The target is a Bacteroidota RNA 2',3'-cyclic phosphodiesterase, with this sequence: MKRLFIAIHIKPSEEFLDVFDSIKEQLSDESIKWVEEENIHLTLRFIGEVDEDKARIIADKLHHLKPSSPIIFNIEGLQLFRNFADPKVIVTDIKPTQELSKLAEEINDELLQCGISLPEKPFTPHLTLGRIKRLRDKKLLQELISDLRNHYFQQISCTEFILFESILRPQGPIYKKIATYSQ

The starting design is a 71-residue minibinder: QYDDSLSEFELELFERLLRELLEQGRDSKYYGDEFDAAEEAMWYMMEFYGPYDDDDMDRLEDAAERIIKSQ

The site on the target combines basic side chains (R3, K33, R82, K121, R131, K133), a nonpolar patch around F46, and the loop from L168 to P173. The binder meets it mainly with helices 1 and 2. Every structure and outcome here is computed, and none comes from an experiment. Each design makes swaps in the parent, the best binder so far, and is compared with it.

What happens with L to M at position 21, Y to S at 52 and M to W at 57? L21 rests on the target's L168, R169 and P170, while Y52 and M57 only graze its R82 and K88.

Prediction: The design binds worse, with no reliable placement on the target. Losing leucine's fit against the loop may matter, but the swaps cannot be separated.

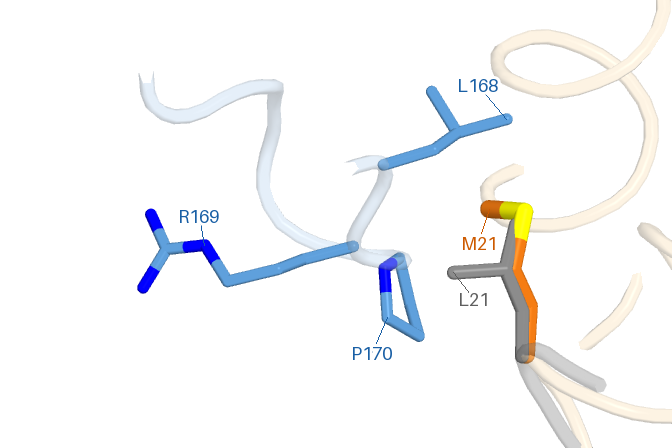
L to M at position 21 beside L168, R169 and P170, with the old side chain gray, the new one orange and target residues blue. The close-ups each come from a single predicted structure, whose polar contacts are dashed; the description keeps to bonds found in a majority of the models.

How about E to Q at position 10 and F to M at 48? E10 has no lasting contact, and F48 lies against the target's F5, F46 and G48.

Prediction: This design comes out ahead and becomes the parent. M48 meets the target's F46, I47 and G48, and the pose shifts. The binder's D36 gains a salt bridge to K133, and its M46 a backbone hydrogen bond to K121. Flexible methionine may let helix 2 settle differently, though Q10 could contribute.

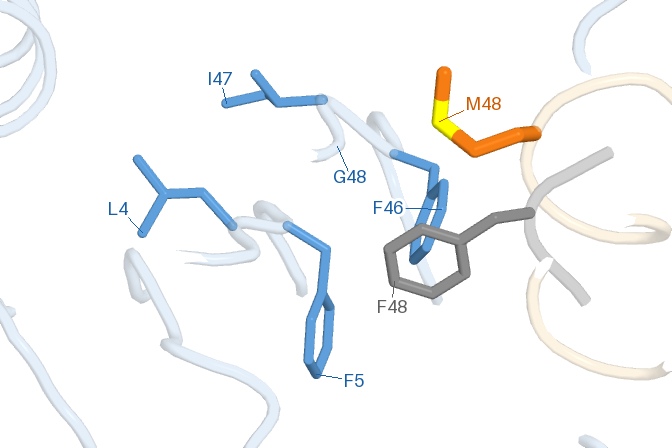
F to M at position 48, with the target's F5, F46, I47 and G48.

What follows from R to E at position 16, L to M at 21 and E to A at 40? R16 pairs with the target's E49, and L21 touches its L168 and R169. E40 forms salt bridges with the target's K33 and R131 and lies against P170 and G172.

Prediction: A far weaker binder is expected, and no dependable pose emerges. Removing charge pairs on both helices is a plausible cause.

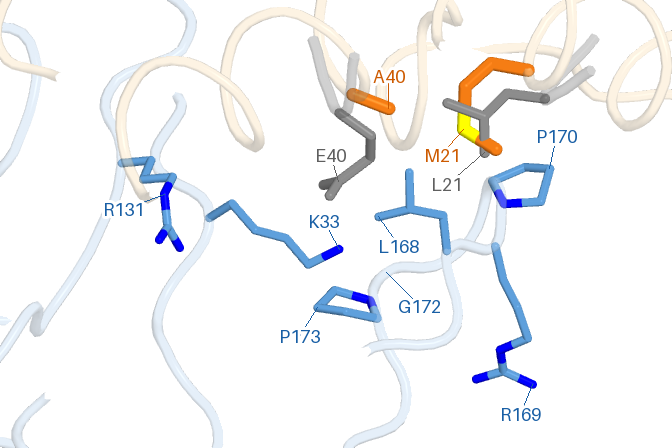
E to A at position 40 and L to M at 21, near the target's K33, R131 and L168 to P170.

What of Y to F at position 44 with D to T at 53? Y44 sits against the target's R3, F46 and L168, and D53 against its F84.

Prediction: The pair yields a poorer binder. The pose moves, F44 leaves the target's F46, T53 only brushes R82, and the backbone bond to K121 disappears. Tyrosine's hydroxyl may help position the ring in this partly polar spot, but either swap could be responsible.

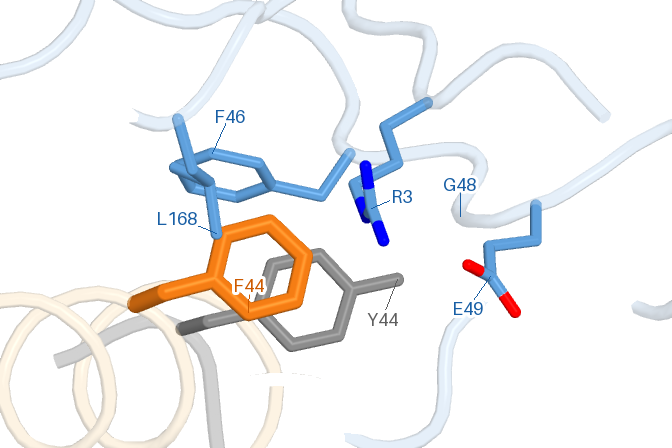
Y to F at position 44, with the target's R3, F46 and L168.

How does the binder respond to Q to M at position 1, S to D at 7 and E to N at 39? Only E39 has a steady contact, a salt bridge with the target's K133.

Prediction: It binds better, and all three swaps carry forward. N39 only skims K133, while M1 and D7 stay clear. The binder's Y52 and D54 gain polar contacts with the target's R82, though E40 loses K33. With D36 already paired to K133, another acid there may be unnecessary. No swap can be credited alone.

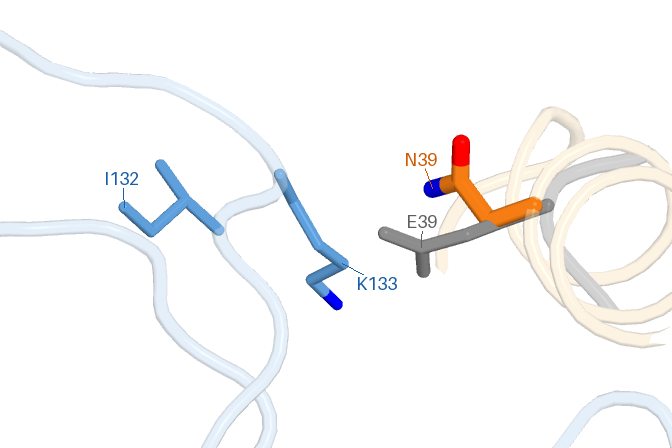
E to N at position 39, beside the target's I132 and K133.

Does D to L at position 4 matter? D4 is in a loop with no regular target contact.

Prediction: Binding is about the same, so the parent stays. L4 also finds no partner, which probably explains the tie.

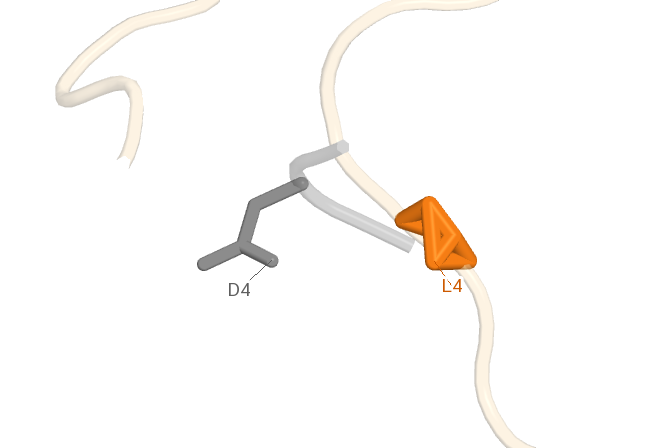
D to L at position 4, with the old binder overlaid on the new pose and no target residue near enough to draw.

What comes of Q to M at position 24 and D to S at 53? Q24 hydrogen-bonds to the backbone of the target's L168 and touches R169. D53 grazes the target's R82.

Prediction: The design falls behind. M24 lies on R169 and P170 without the hydrogen bond, S53 makes no steady contact, and the binder's Y52 and D54 let go of R82. Both designs that replace D53 have slipped, so it may support its loop, though neither isolates it.

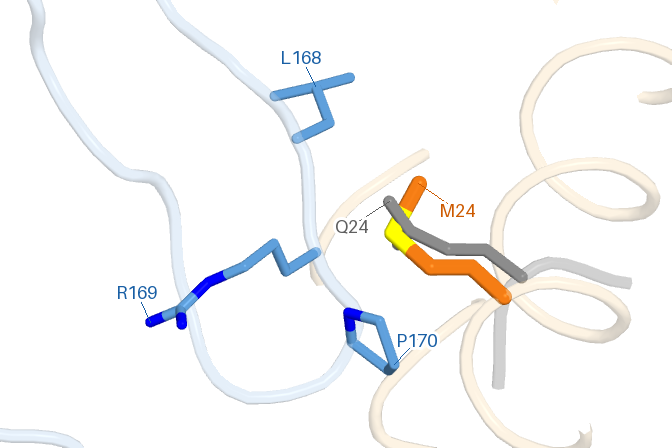
Q to M at position 24, with the target's L168, R169 and P170.

What does A to F at position 37 do? A37, in helix 2, only just reaches the target's P170.

Prediction: The result binds far worse. F37 presses on P170, and the binder's Q24 loses its bond to L168. The large ring probably crowds the target's loop.

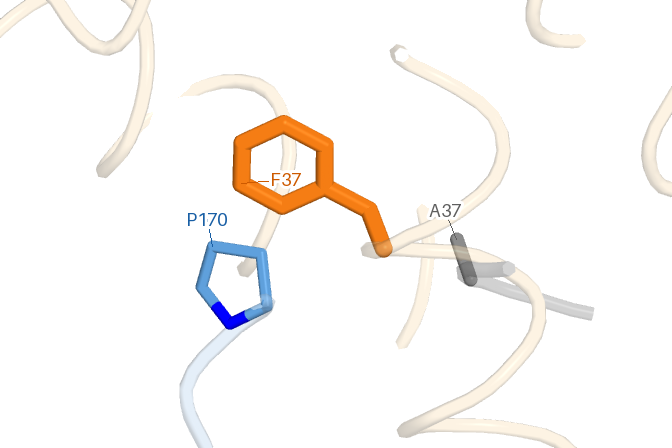
A to F at position 37, next to the target's P170.

And Y to G at position 49? Y49 leans on the target's E120.

Prediction: The two come out about level, and the parent is kept. G49 has only a faint contact with the target's K121, and nearby packing rearranges. The ring seems dispensable.

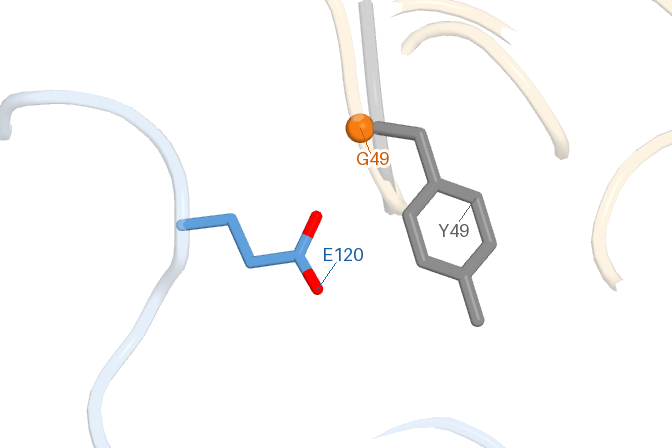
Y to G at position 49, next to the target's E120.

What is the effect of Y to K at position 44? The tyrosine contacts the target's R3, F46 and L168.

Prediction: This is a far poorer binder, with no trustworthy pose. Lysine lacks the flat face that covers those side chains, and its positive charge would likely clash with R3.

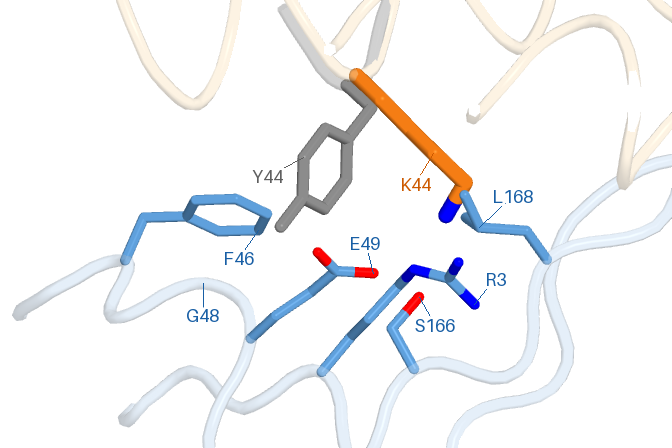
Y to K at position 44, overlaid on the parent's pose, with the target's R3, F46 and L168.

Where do Q to E at position 24 and M to I at 46 lead? Q24 bonds to the target's L168 backbone and touches R169, while M46 bonds through its own backbone to K121.

Prediction: Binding hardly changes, and neither swap is kept. E24 rests on P170, suggesting that the L168 bond is not essential. I46 retains the K121 bond, which needs no particular side chain.

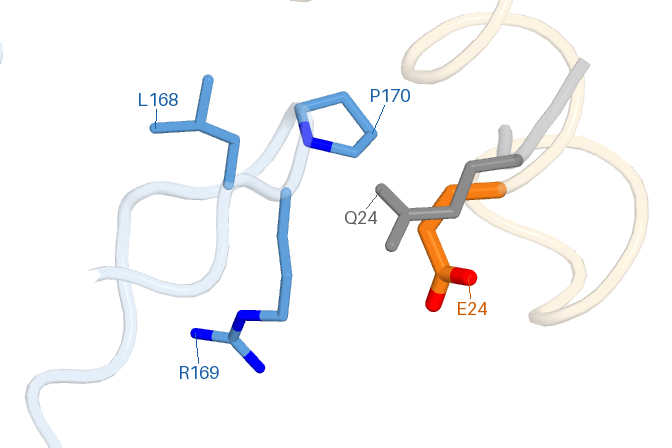
Q to E at position 24, with the target's L168, R169 and P170.

How does Y to R at position 30 fare? Y30, in a loop, covers the target's P170 and Q171.

Prediction: It is expected to be a weaker binder. R30 holds no steady contact, and new packing elsewhere along the target's loop does not compensate. Aromatic rings stack well on proline, which probably favors tyrosine.

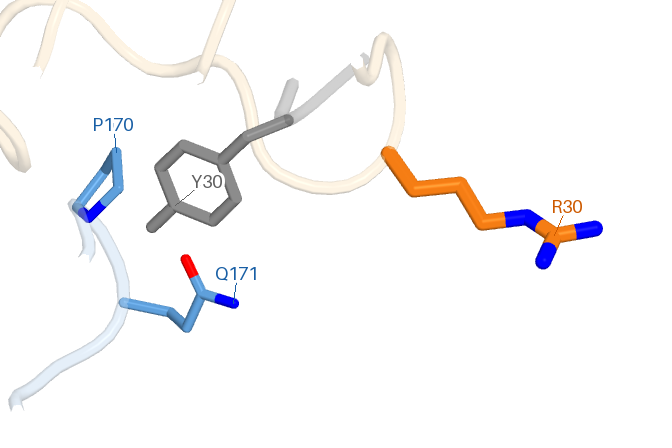
Y to R at position 30, with the target's P170 and Q171.

What about E to A at position 40 alone? In this parent, E40 lies against the target's P170.

Prediction: The swap comes out behind. A40 scarcely reaches R169 and P170. Glutamate's length, and perhaps its charge near a basic surface, appear useful even without a steady salt bridge.

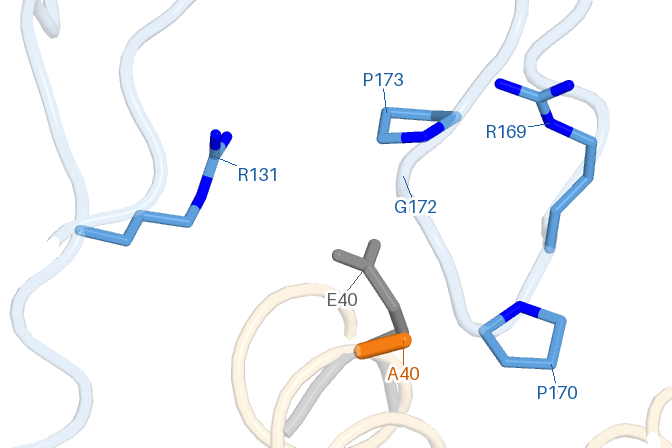
E to A at position 40, with the target's R131, R169, P170 and G172.

What results from P to N at position 51? P51, just past helix 2, lightly touches the target's R82.

Prediction: This is a better binder and the new parent. N51 settles against R82. The binder's W43 trades the target's V89 for K33 and K133, and its E47 gains a salt bridge to K121. Replacing rigid proline may free the loop and let the helix adjust.

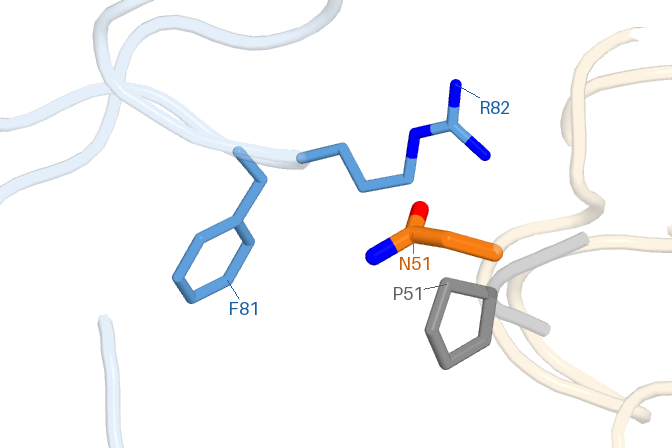
P to N at position 51, beside the target's F81 and R82.

What happens with Y to P at position 2, N to E at 39 and M to V at 57? Y2 lies along the target's E120, K121 and P122, N39 touches K133, and M57 has no steady partner.

Prediction: The design binds worse. E39 forms a salt bridge with K133 and the binder's E40 regains K33, but P2 and V57 make no lasting contact. Losing tyrosine's broad contact may outweigh the new charge pairs, or E39 may itself cost something.

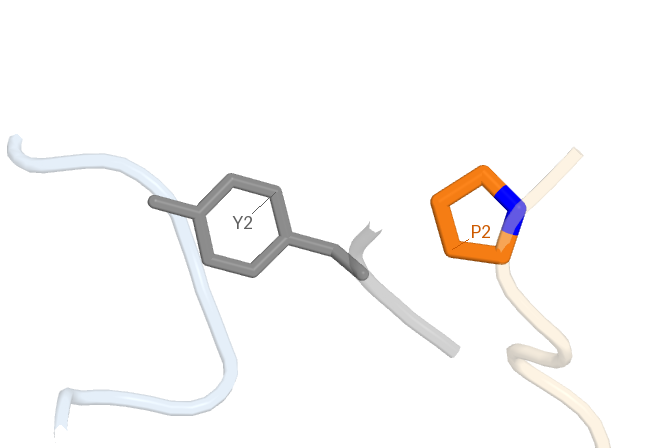
Y to P at position 2, with the old binder overlaid on the new pose and no target residue near enough to draw.

How about N to E at position 39 with M to L at 46? N39 rests on the target's K133, and the M46 backbone bonds to its K121.

Prediction: A weaker binder is expected. L46 keeps the bond, but E39 finds no steady partner. The binder's W43 leaves K33 and K133, and its E47 loses R131. Both returns to E39 do worse, hinting that asparagine suits this spot, though other swaps accompany each.

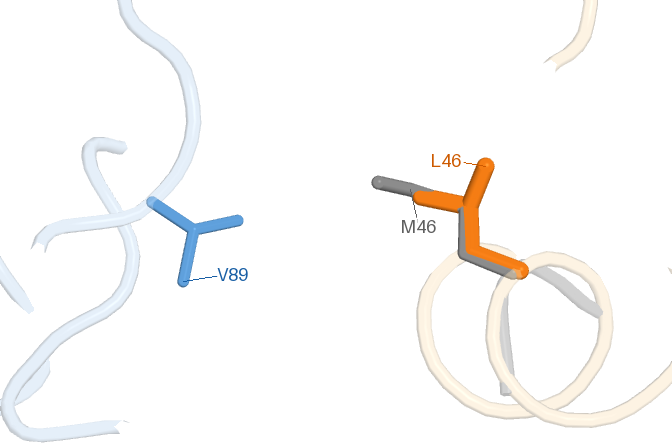
M to L at position 46, near the target's V89.

What follows from A to R at position 37, G to S at 50 and N to E at 51? A37 and G50 graze the target's P170 and K121 respectively, and N51 lies on its R82.

Prediction: The design comes out far behind. R37 pushes against P170, S50 still grazes K121, and E51 loses R82 despite their opposite charges. The binder's D36 leaves P170, and its E47 loses the K121 salt bridge. Bulk at 37 is again suspect, although the loop swaps may share the blame.

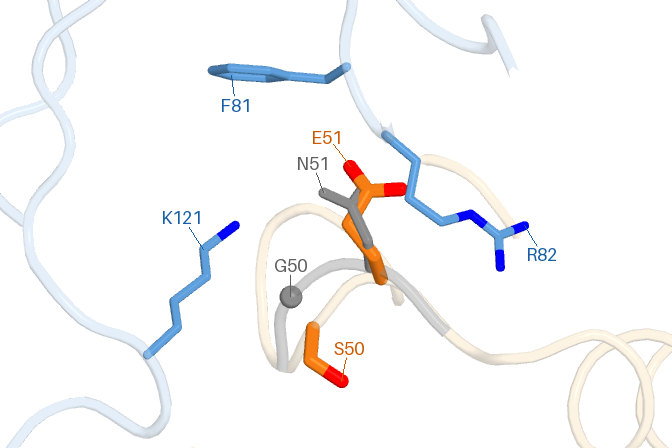
N to E at position 51 and G to S at 50, with the target's F81, R82 and K121.

Does M to I at position 42 make a difference? M42 has no persistent target contact.

Prediction: Binding is roughly unchanged, and the parent stays. I42 makes no steady contact either. The binder's N39 loses K133, and its Y52 and D54 lose R82, so these contacts may count for little.

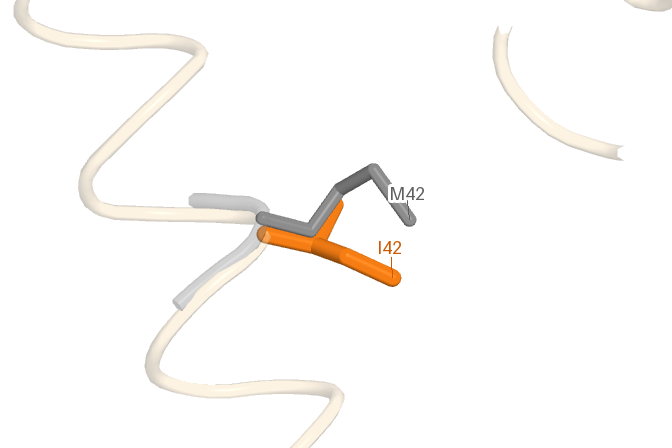
M to I at position 42, with no target residue near enough to draw.

The best design overall is the one that introduced N51. It also carries M1, D7, Q10, N39 and M48, has a confidently modelled interface, and is predicted to bind far better than the start.

Its sequence is: MYDDSLDEFQLELFERLLRELLEQGRDSKYYGDEFDAANEAMWYMMEMYGNYDDDDMDRLEDAAERIIKSQ

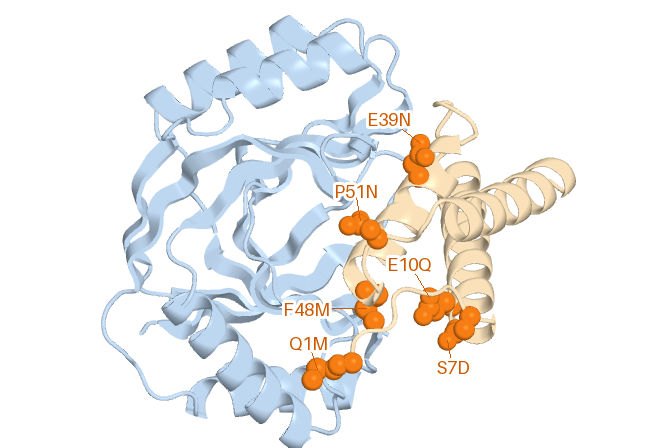
The final complex, with the target pale blue, the binder pale orange and side chains that differ from the start as orange spheres.

For this target, the predictions favor tyrosine at binder position 44, against the target's R3, F46 and L168. Around the target's P170, they favor an aromatic ring at binder position 30, glutamate at 40, a small residue at 37 and probably leucine at 21. Asparagine is preferred to proline at 51. With less certainty, methionine suits 48, asparagine 39, tyrosine 2 and aspartate 53. The binder's E20, D36 and E47 pair with basic target residues and W43 lies across several, though none of these was varied.

The predictions argue against bulk at binder position 37, a positive charge in place of the rings at 30 and 44, and trimming 40 to alanine. Positions 4, 42 and 49 tolerate the swaps tried, and an extra salt bridge does not by itself ensure better predicted binding.